Mutating a nanobody against a Myroides carrier domain-containing protein

The target is a carrier domain-containing protein from Myroides, and the sequence used may be just one domain of it.

Target: MQLVRQLEKDFQLSVASDLIFNAQTAEELVVETQFFLEKVAVNTPAKFSSLLYRIDVAEADINNLQAGNLAEYLEQVTFLVLKREFQKVYIRNTL

The binder is a nanobody, numbered sequentially along its chain.

Starting design: QVQLQESGGGLVQPGGSLRLSCAASGTISDIDIMGWYRQAPGKERELVASIFPNGVTNYAESVEGRFTISRDNVKNTLYLQMNSLKPEDTAMYYCRDEFSDSWGQGTQVTVSS

Co-folded model of the target and the binder:
Amino acid sequence: MQLVRQLEKDFQLSVASDLIFNAQTAEELVVETQFFLEKVAVNTPAKFSSLLYRIDVAEADINNLQAGNLAEYLEQVTFLVLKREFQKVYIRNTL
Amino acid sequence: QVQLQESGGGLVQPGGSLRLSCAASGTISDIDIMGWYRQAPGKERELVASIFPNGVTNYAESVEGRFTISRDNVKNTLYLQMNSLKPEDTAMYYCRDEFSDSWGQGTQVTVSS
Repeated sequence: MQLVRQLEKDFQLSVASDLIFNAQTAEELVVETQFFLEKVAVNTPAKFSSLLYRIDVAEADINNLQAGNLAEYLEQVTFLVLKREFQKVYIRNTL
Repeated sequence: QVQLQESGGGLVQPGGSLRLSCAASGTISDIDIMGWYRQAPGKERELVASIFPNGVTNYAESVEGRFTISRDNVKNTLYLQMNSLKPEDTAMYYCRDEFSDSWGQGTQVTVSS
């Protein structure tokens, strides 16, 4: 799945070169992406910042998030990450 | 480029409180995560607290409920309010701008009777 490969590329470049996504369905991908984002944000926030920059999540979208805790924040960031990564794949494939 | 300067460290008795400040020269981006780290003698530097864009925070388990990170974007200043201090909190405390990988010089906190 091209989306999974795009996510792997961006996560490997910013977080860990051996990071692998195992998701086979869209629902699994959301869960796995959020899991990795939570681990990175909690343990290595510098890599989290680098990752969001690499994925090119819009600063305005981040600043407009409404979240009362870290879990809610990261759930919304997961959506923004997946949206942006999907846009990159879509643009690459547009005829 | 961000330059960071910590202050507010000192000697305090167990159960006491301190407030650390970290003044930034330059503009802290709204997307920047800021953090407080500490390093005790003979130990590796460890993350204590993080503040994310729009004010969401995260804490190491060892300090949760006792420490509060906050940020004043008008003053370009990061704070760490430390309450109910314990001897194991004794360390050099550093602030960090996670995106630019900028560190302050550190401020010593010593908790001793």

The target's site is mostly helical, running from Ala41 to Tyr73 and including a loop around Leu65 and Ala67. Every structure and binding effect described here comes from computation, not experiment. Each trial mutates the best design so far, called the parent.

Trial 1. E98A shortens the binder's CDR3 residue Glu98, which rests against target Pro45 and Ala46 and hydrogen-bonds to the Ala46 backbone. In silico, E98A should lower affinity sharply. No reliable binding pose emerges, perhaps because a methyl side chain cannot supply the glutamate's reach or polarity.

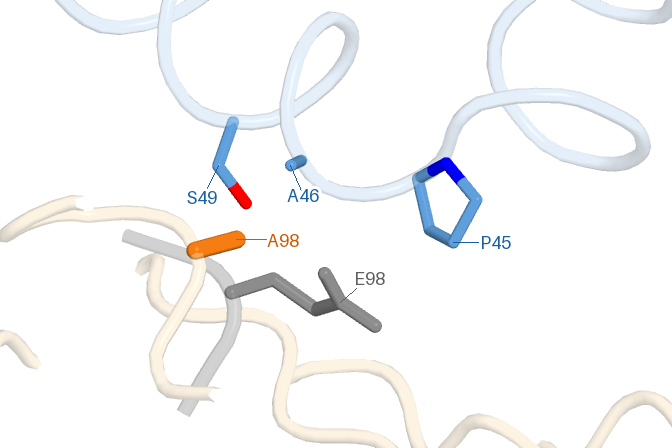
E98A near target Pro45, Ala46 and Ser49, with the old side chain gray, the new one orange and target residues blue. Only one of the repeated predictions is pictured each time, with dashes for its possible hydrogen bonds; some don't hold up in repeat predictions, and the text doesn't count them.

Trial 2. I33H replaces CDR1 Ile33, which touches target Pro45 and Phe48. Of the two designs, the parent is predicted to be by far the better binder. The variant cannot be placed with confidence; a polar ring probably suits this nonpolar patch poorly.

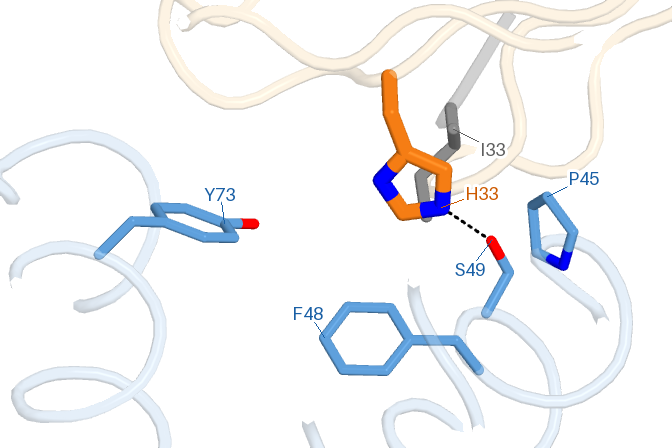
I33H beside target Pro45, Phe48 and Ser49.

Trial 3. D101E lengthens CDR3 Asp101, which has no consistent contact with the target. In this variant, predicted recognition improves over the parent. Glu101 meets target Ala46, plausibly because the extra methylene spans a gap. D101E is carried forward.

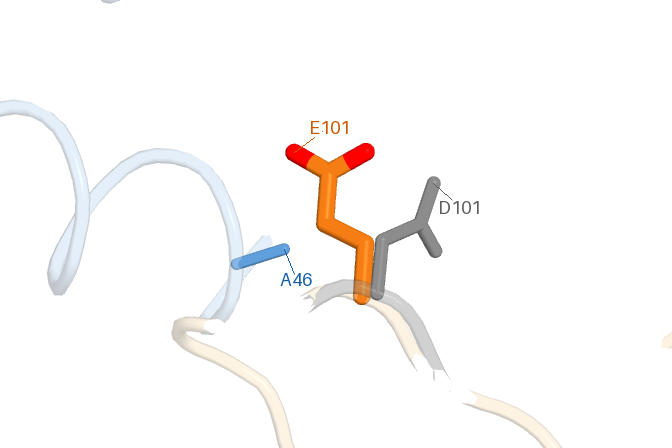
D101E with target Ala46.

Trial 4. I31P/N54V changes CDR1 Ile31, which lies against target Glu59 and Ile62, and CDR2 Asn54, which hydrogen-bonds to the target's Leu65 backbone. With these mutations, predicted affinity rises. Pro31 touches target Ser49 and Val54 contacts Asn63 and Tyr73, while the binder's Ile33 trades Pro45 for Ser49. Proline may stiffen CDR1 and valine may add nonpolar packing, but their contributions cannot be separated. Both are kept.

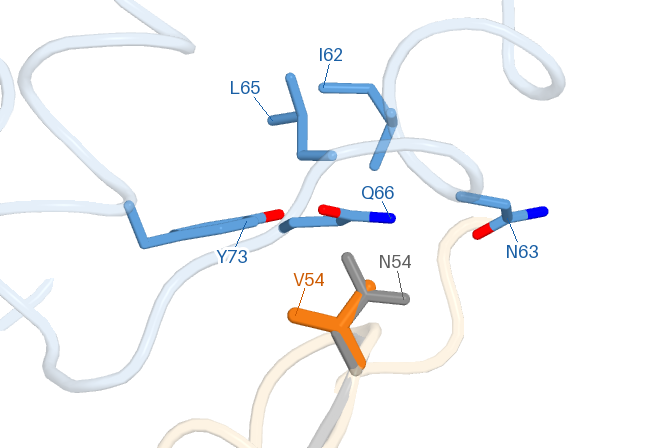
N54V among target Asn63, Leu65 and Tyr73.

Trial 5. E98L puts leucine in place of the glutamate that contacts target Pro45 and Ala46. Set against the parent, the variant's computed binding is far inferior. Its pose is uncertain. Leucine offers bulk but no side-chain hydrogen bond, suggesting that packing alone is insufficient here.

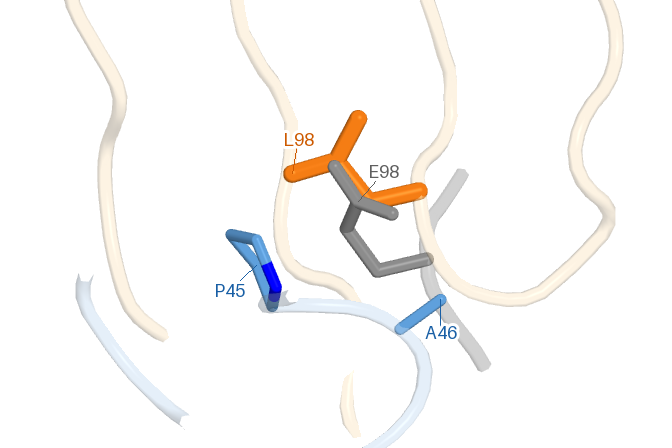
E98L next to target Pro45 and Ala46.

Trial 6. V54L enlarges CDR2 Val54, which touches target Asn63 and Tyr73. In silico, V54L should raise affinity. Leu54 keeps Asn63 and exchanges Tyr73 for Leu65, so its longer nonpolar side chain may fit the target's loop better. This variant becomes the parent.

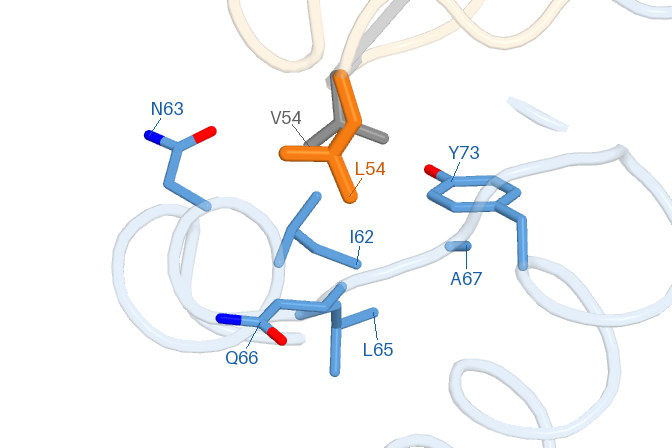
V54L with target Asn63, Leu65 and Tyr73.

Trial 7. N58W places a large aromatic ring at CDR2 Asn58, a neighbor of target Leu70. Neither parent nor variant is clearly the better predicted binder. Trp58 reaches target Val42 as well as Leu70, but the binder's Ile33 loses Ser49, possibly offsetting the gain. Asn58 stays.

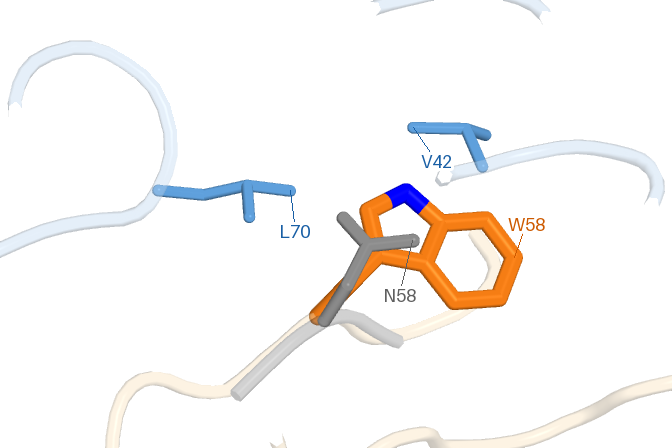
N58W alongside target Val42 and Leu70.

Trial 8. I33F/F52I alters Ile33, now against target Phe48 and Ser49, and CDR2 Phe52, which nestles among target Ala41, Phe48, Leu70 and Tyr73. Modelled recognition is much poorer than in the parent. No dependable pose is found. Swapping the aromatic and branched side chains preserves overall composition, so their placement seems to matter, though either mutation could be responsible.

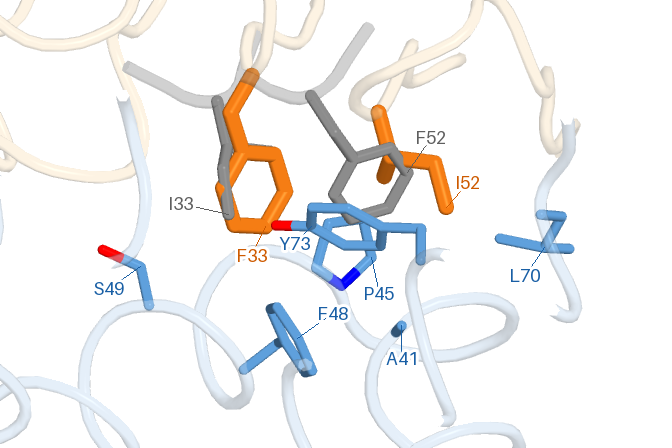
I33F/F52I with target Ala41, Phe48, Ser49, Leu70 and Tyr73.

Trial 9. E98D keeps the charge of Glu98 but shortens the side chain lying against target Pro45 and Ala46. With this mutation, predicted affinity falls steeply. The complex is no longer confidently modelled. Taken with alanine and leucine, this suggests that the position needs both length and a polar tip, probably to reach the Ala46 backbone.

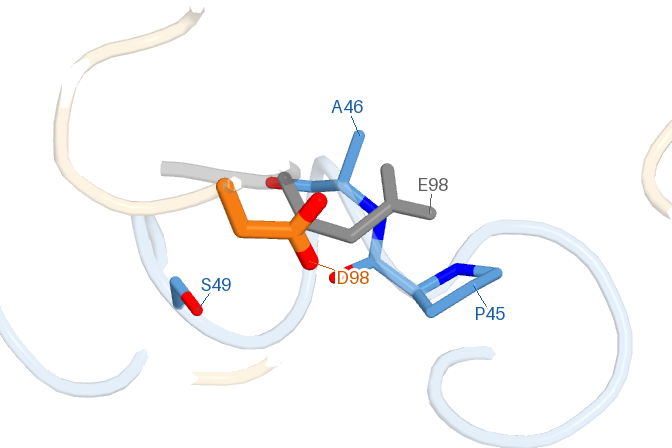
E98D near target Pro45 and Ala46.

Trial 10. F52L removes the ring that contacts target Ala41, Phe48, Leu70 and Tyr73. Compared with the parent, the variant's binding is computed to be greatly inferior. It finds no convincing pose. Leucine is hydrophobic too, so the patch probably requires phenylalanine's size or flat aromatic face.

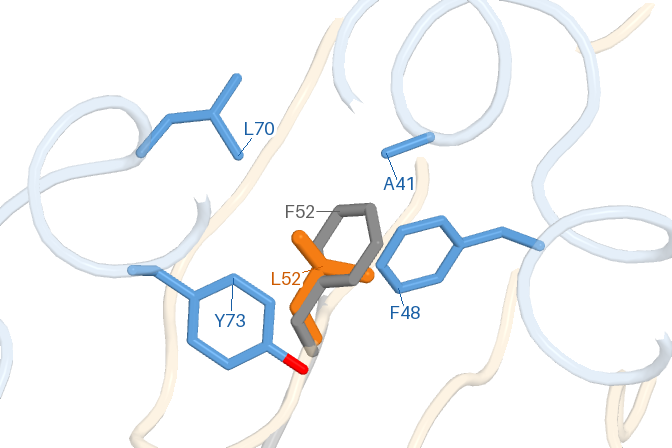
F52L amid target Ala41, Phe48, Leu70 and Tyr73.

Trial 11. L54N/R96G restores asparagine in place of Leu54, which touches target Asn63 and Leu65, and strips the side chain from CDR3 Arg96, which only grazes target Ala46. In silico, the pair should lower affinity greatly. No trustworthy pose results. Earlier designs held a pose with Asn54, so glycine may be loosening CDR3, but this trial does not isolate it.

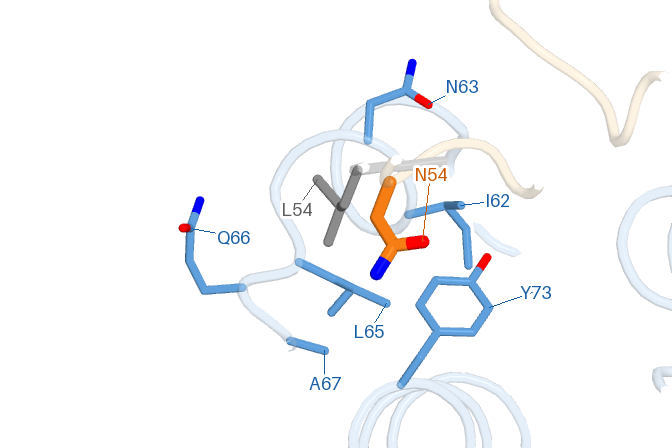
L54N beside target Asn63 and Leu65.

Trial 12. I33L/R96Y reshapes Ile33, in contact with target Phe48 and Ser49, and replaces Arg96, at the fringe of target Ala46. The parent is expected to bind far better than the variant. The variant's placement is unresolved. Isoleucine's branching may matter, or arginine may support the nanobody's own structure; the contacts cannot say which.

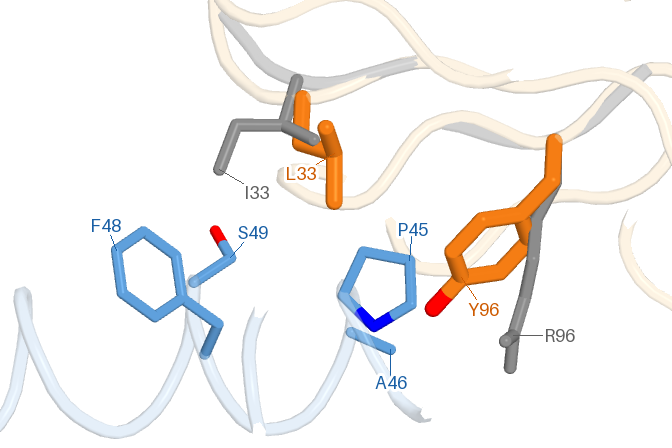
I33L/R96Y laid onto the earlier design's pose, with target Pro45, Ala46, Phe48 and Ser49.

Trial 13. P53V/F99K changes CDR2 Pro53, against target Ile62 and Tyr73, and CDR3 Phe99, against target Ser49 and Tyr53. Predicted recognition is poorer than in the parent. Val53 retains only Ile62, Lys99 leaves its predecessor's partners for a salt bridge with target Glu59, and the binder's Asn58 gains Val42. The new charge pair apparently does not repay the lost packing.

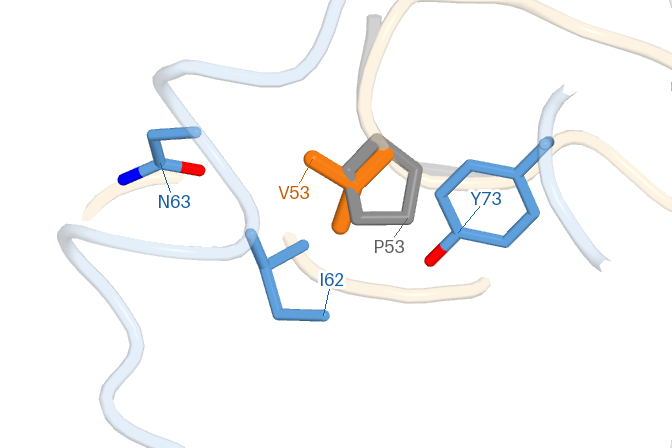
P53V with target Ile62, Asn63 and Tyr73.

Trial 14. F52I/F99D replaces Phe52, in the patch around target Phe48 and Tyr73, and Phe99, beside target Ser49 and Tyr53. With both changes, computed affinity drops heavily. No pose is well supported. Losing the ring at 52 fits the F52L result, though Asp99 could also be repelled by target Glu59.

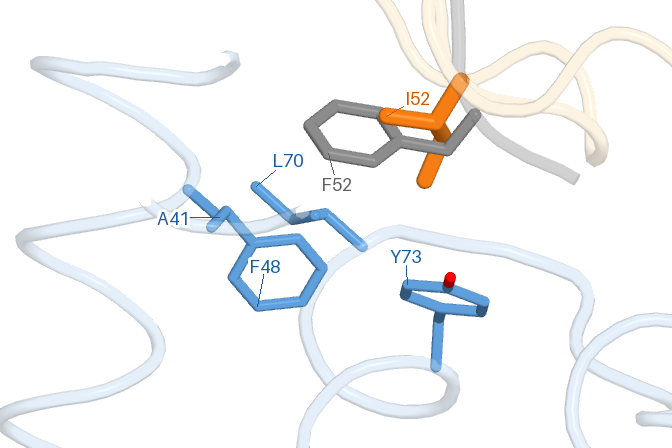
F52I among target Ala41, Phe48, Leu70 and Tyr73.

Trial 15. V56I adds a carbon to CDR2 Val56, which lies on target Ala67, Asn69, Leu70 and Tyr73. Set against the parent, the variant's predicted binding is about the same. Ile56 keeps these partners and adds Gly68, suggesting spare room that brings little reward when filled. Val56 is retained.

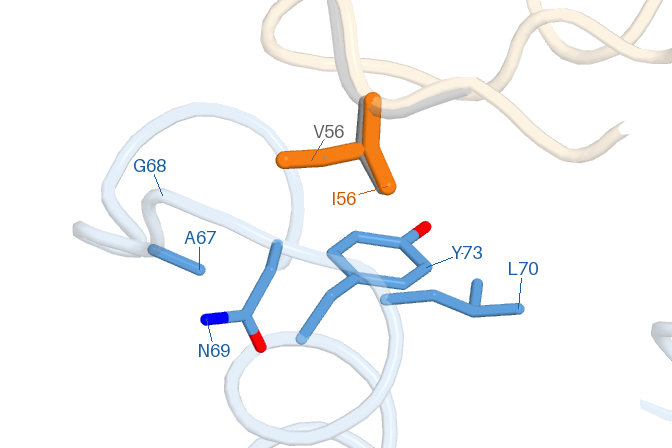
V56I along target Ala67, Gly68, Asn69, Leu70 and Tyr73.

Trial 16. V56P/F99Y puts proline at that same valine and adds a hydroxyl to Phe99, which touches target Ser49 and Tyr53. In silico, these mutations should lower affinity. Tyr99 keeps the same partners, but Pro56 loses target Ala67; elsewhere in the binder, Asn58 gains Val42 and Ile33 loses Ser49. Proline may distort CDR2, although the hydroxyl could also carry a cost.

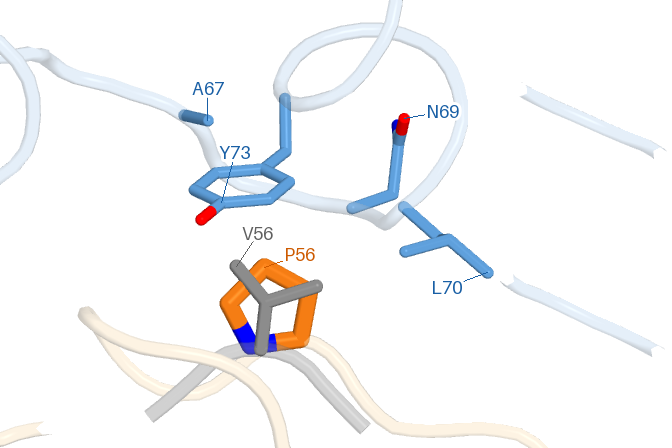
V56P near target Ala67, Asn69, Leu70 and Tyr73.

Trial 17. L54Y/V56I enlarges Leu54, on target Asn63 and Leu65, and Val56, on target Ala67, Asn69, Leu70 and Tyr73. Of the two designs, the parent is the far better predicted binder. Both positions keep their partners, and Tyr54 adds hydrogen bonds to the target's Ile62 and Asn63 backbone. However, the binder's Phe52 loses Tyr73 and Pro53 loses Ile62. Since V56I alone made little difference, tyrosine is the likely cause, its bulk perhaps displacing CDR2.

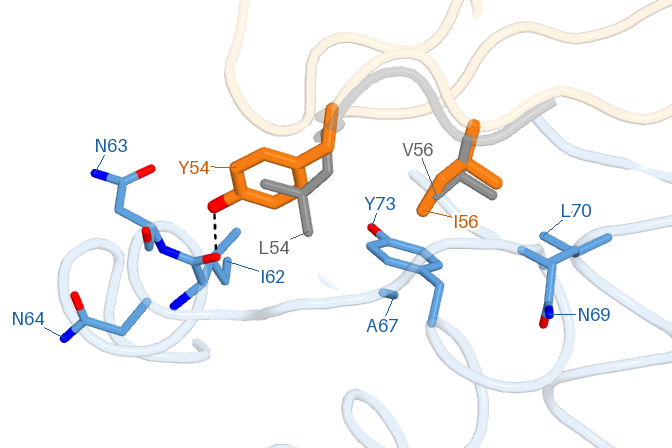
L54Y/V56I with target Ile62, Asn63, Leu70 and Tyr73.

The best design overall comes from trial 6 and carries I31P/N54L/D101E relative to the start. It is predicted to bind far better than the starting design, with a confidently modelled interface.

Final design: QVQLQESGGGLVQPGGSLRLSCAASGTISDPDIMGWYRQAPGKERELVASIFPLGVTNYAESVEGRFTISRDNVKNTLYLQMNSLKPEDTAMYYCRDEFSESWGQGTQVTVSS

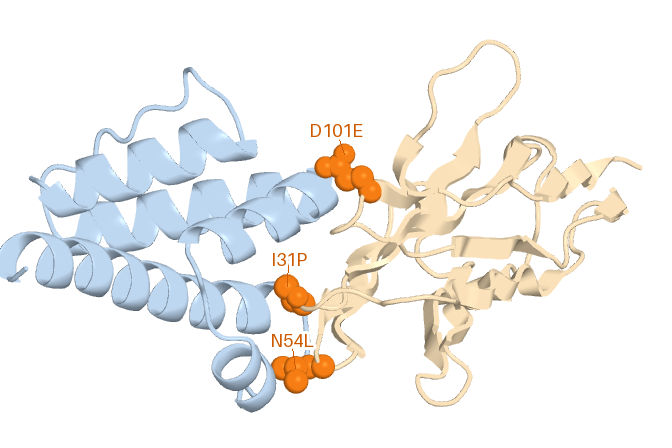
The whole final complex, with the target pale blue, the binder pale orange and side chains that differ from the start as orange spheres.

The predictions favor a binder anchored by Phe52 among target Ala41, Phe48, Leu70 and Tyr73, by nonpolar Ile33 against Phe48 and Ser49, and by Glu98 at the Ala46 backbone. Around these, they favor a medium-sized aliphatic leucine at binder position 54 and glutamate's reach at 101. Position 56 accepts valine or isoleucine, and 58 accepts asparagine or tryptophan. Pro31, Pro53, Arg96 and Phe99 belong to the best design, but were only ever changed alongside other residues, so their individual worth is less certain.

The predictions argue against removing the ring at 52, placing histidine at 33, shortening Glu98 or making it nonpolar, and crowding 54 with tyrosine. On this target, a new salt bridge or hydrogen bond appears to be a poor trade when it comes with lost hydrophobic packing.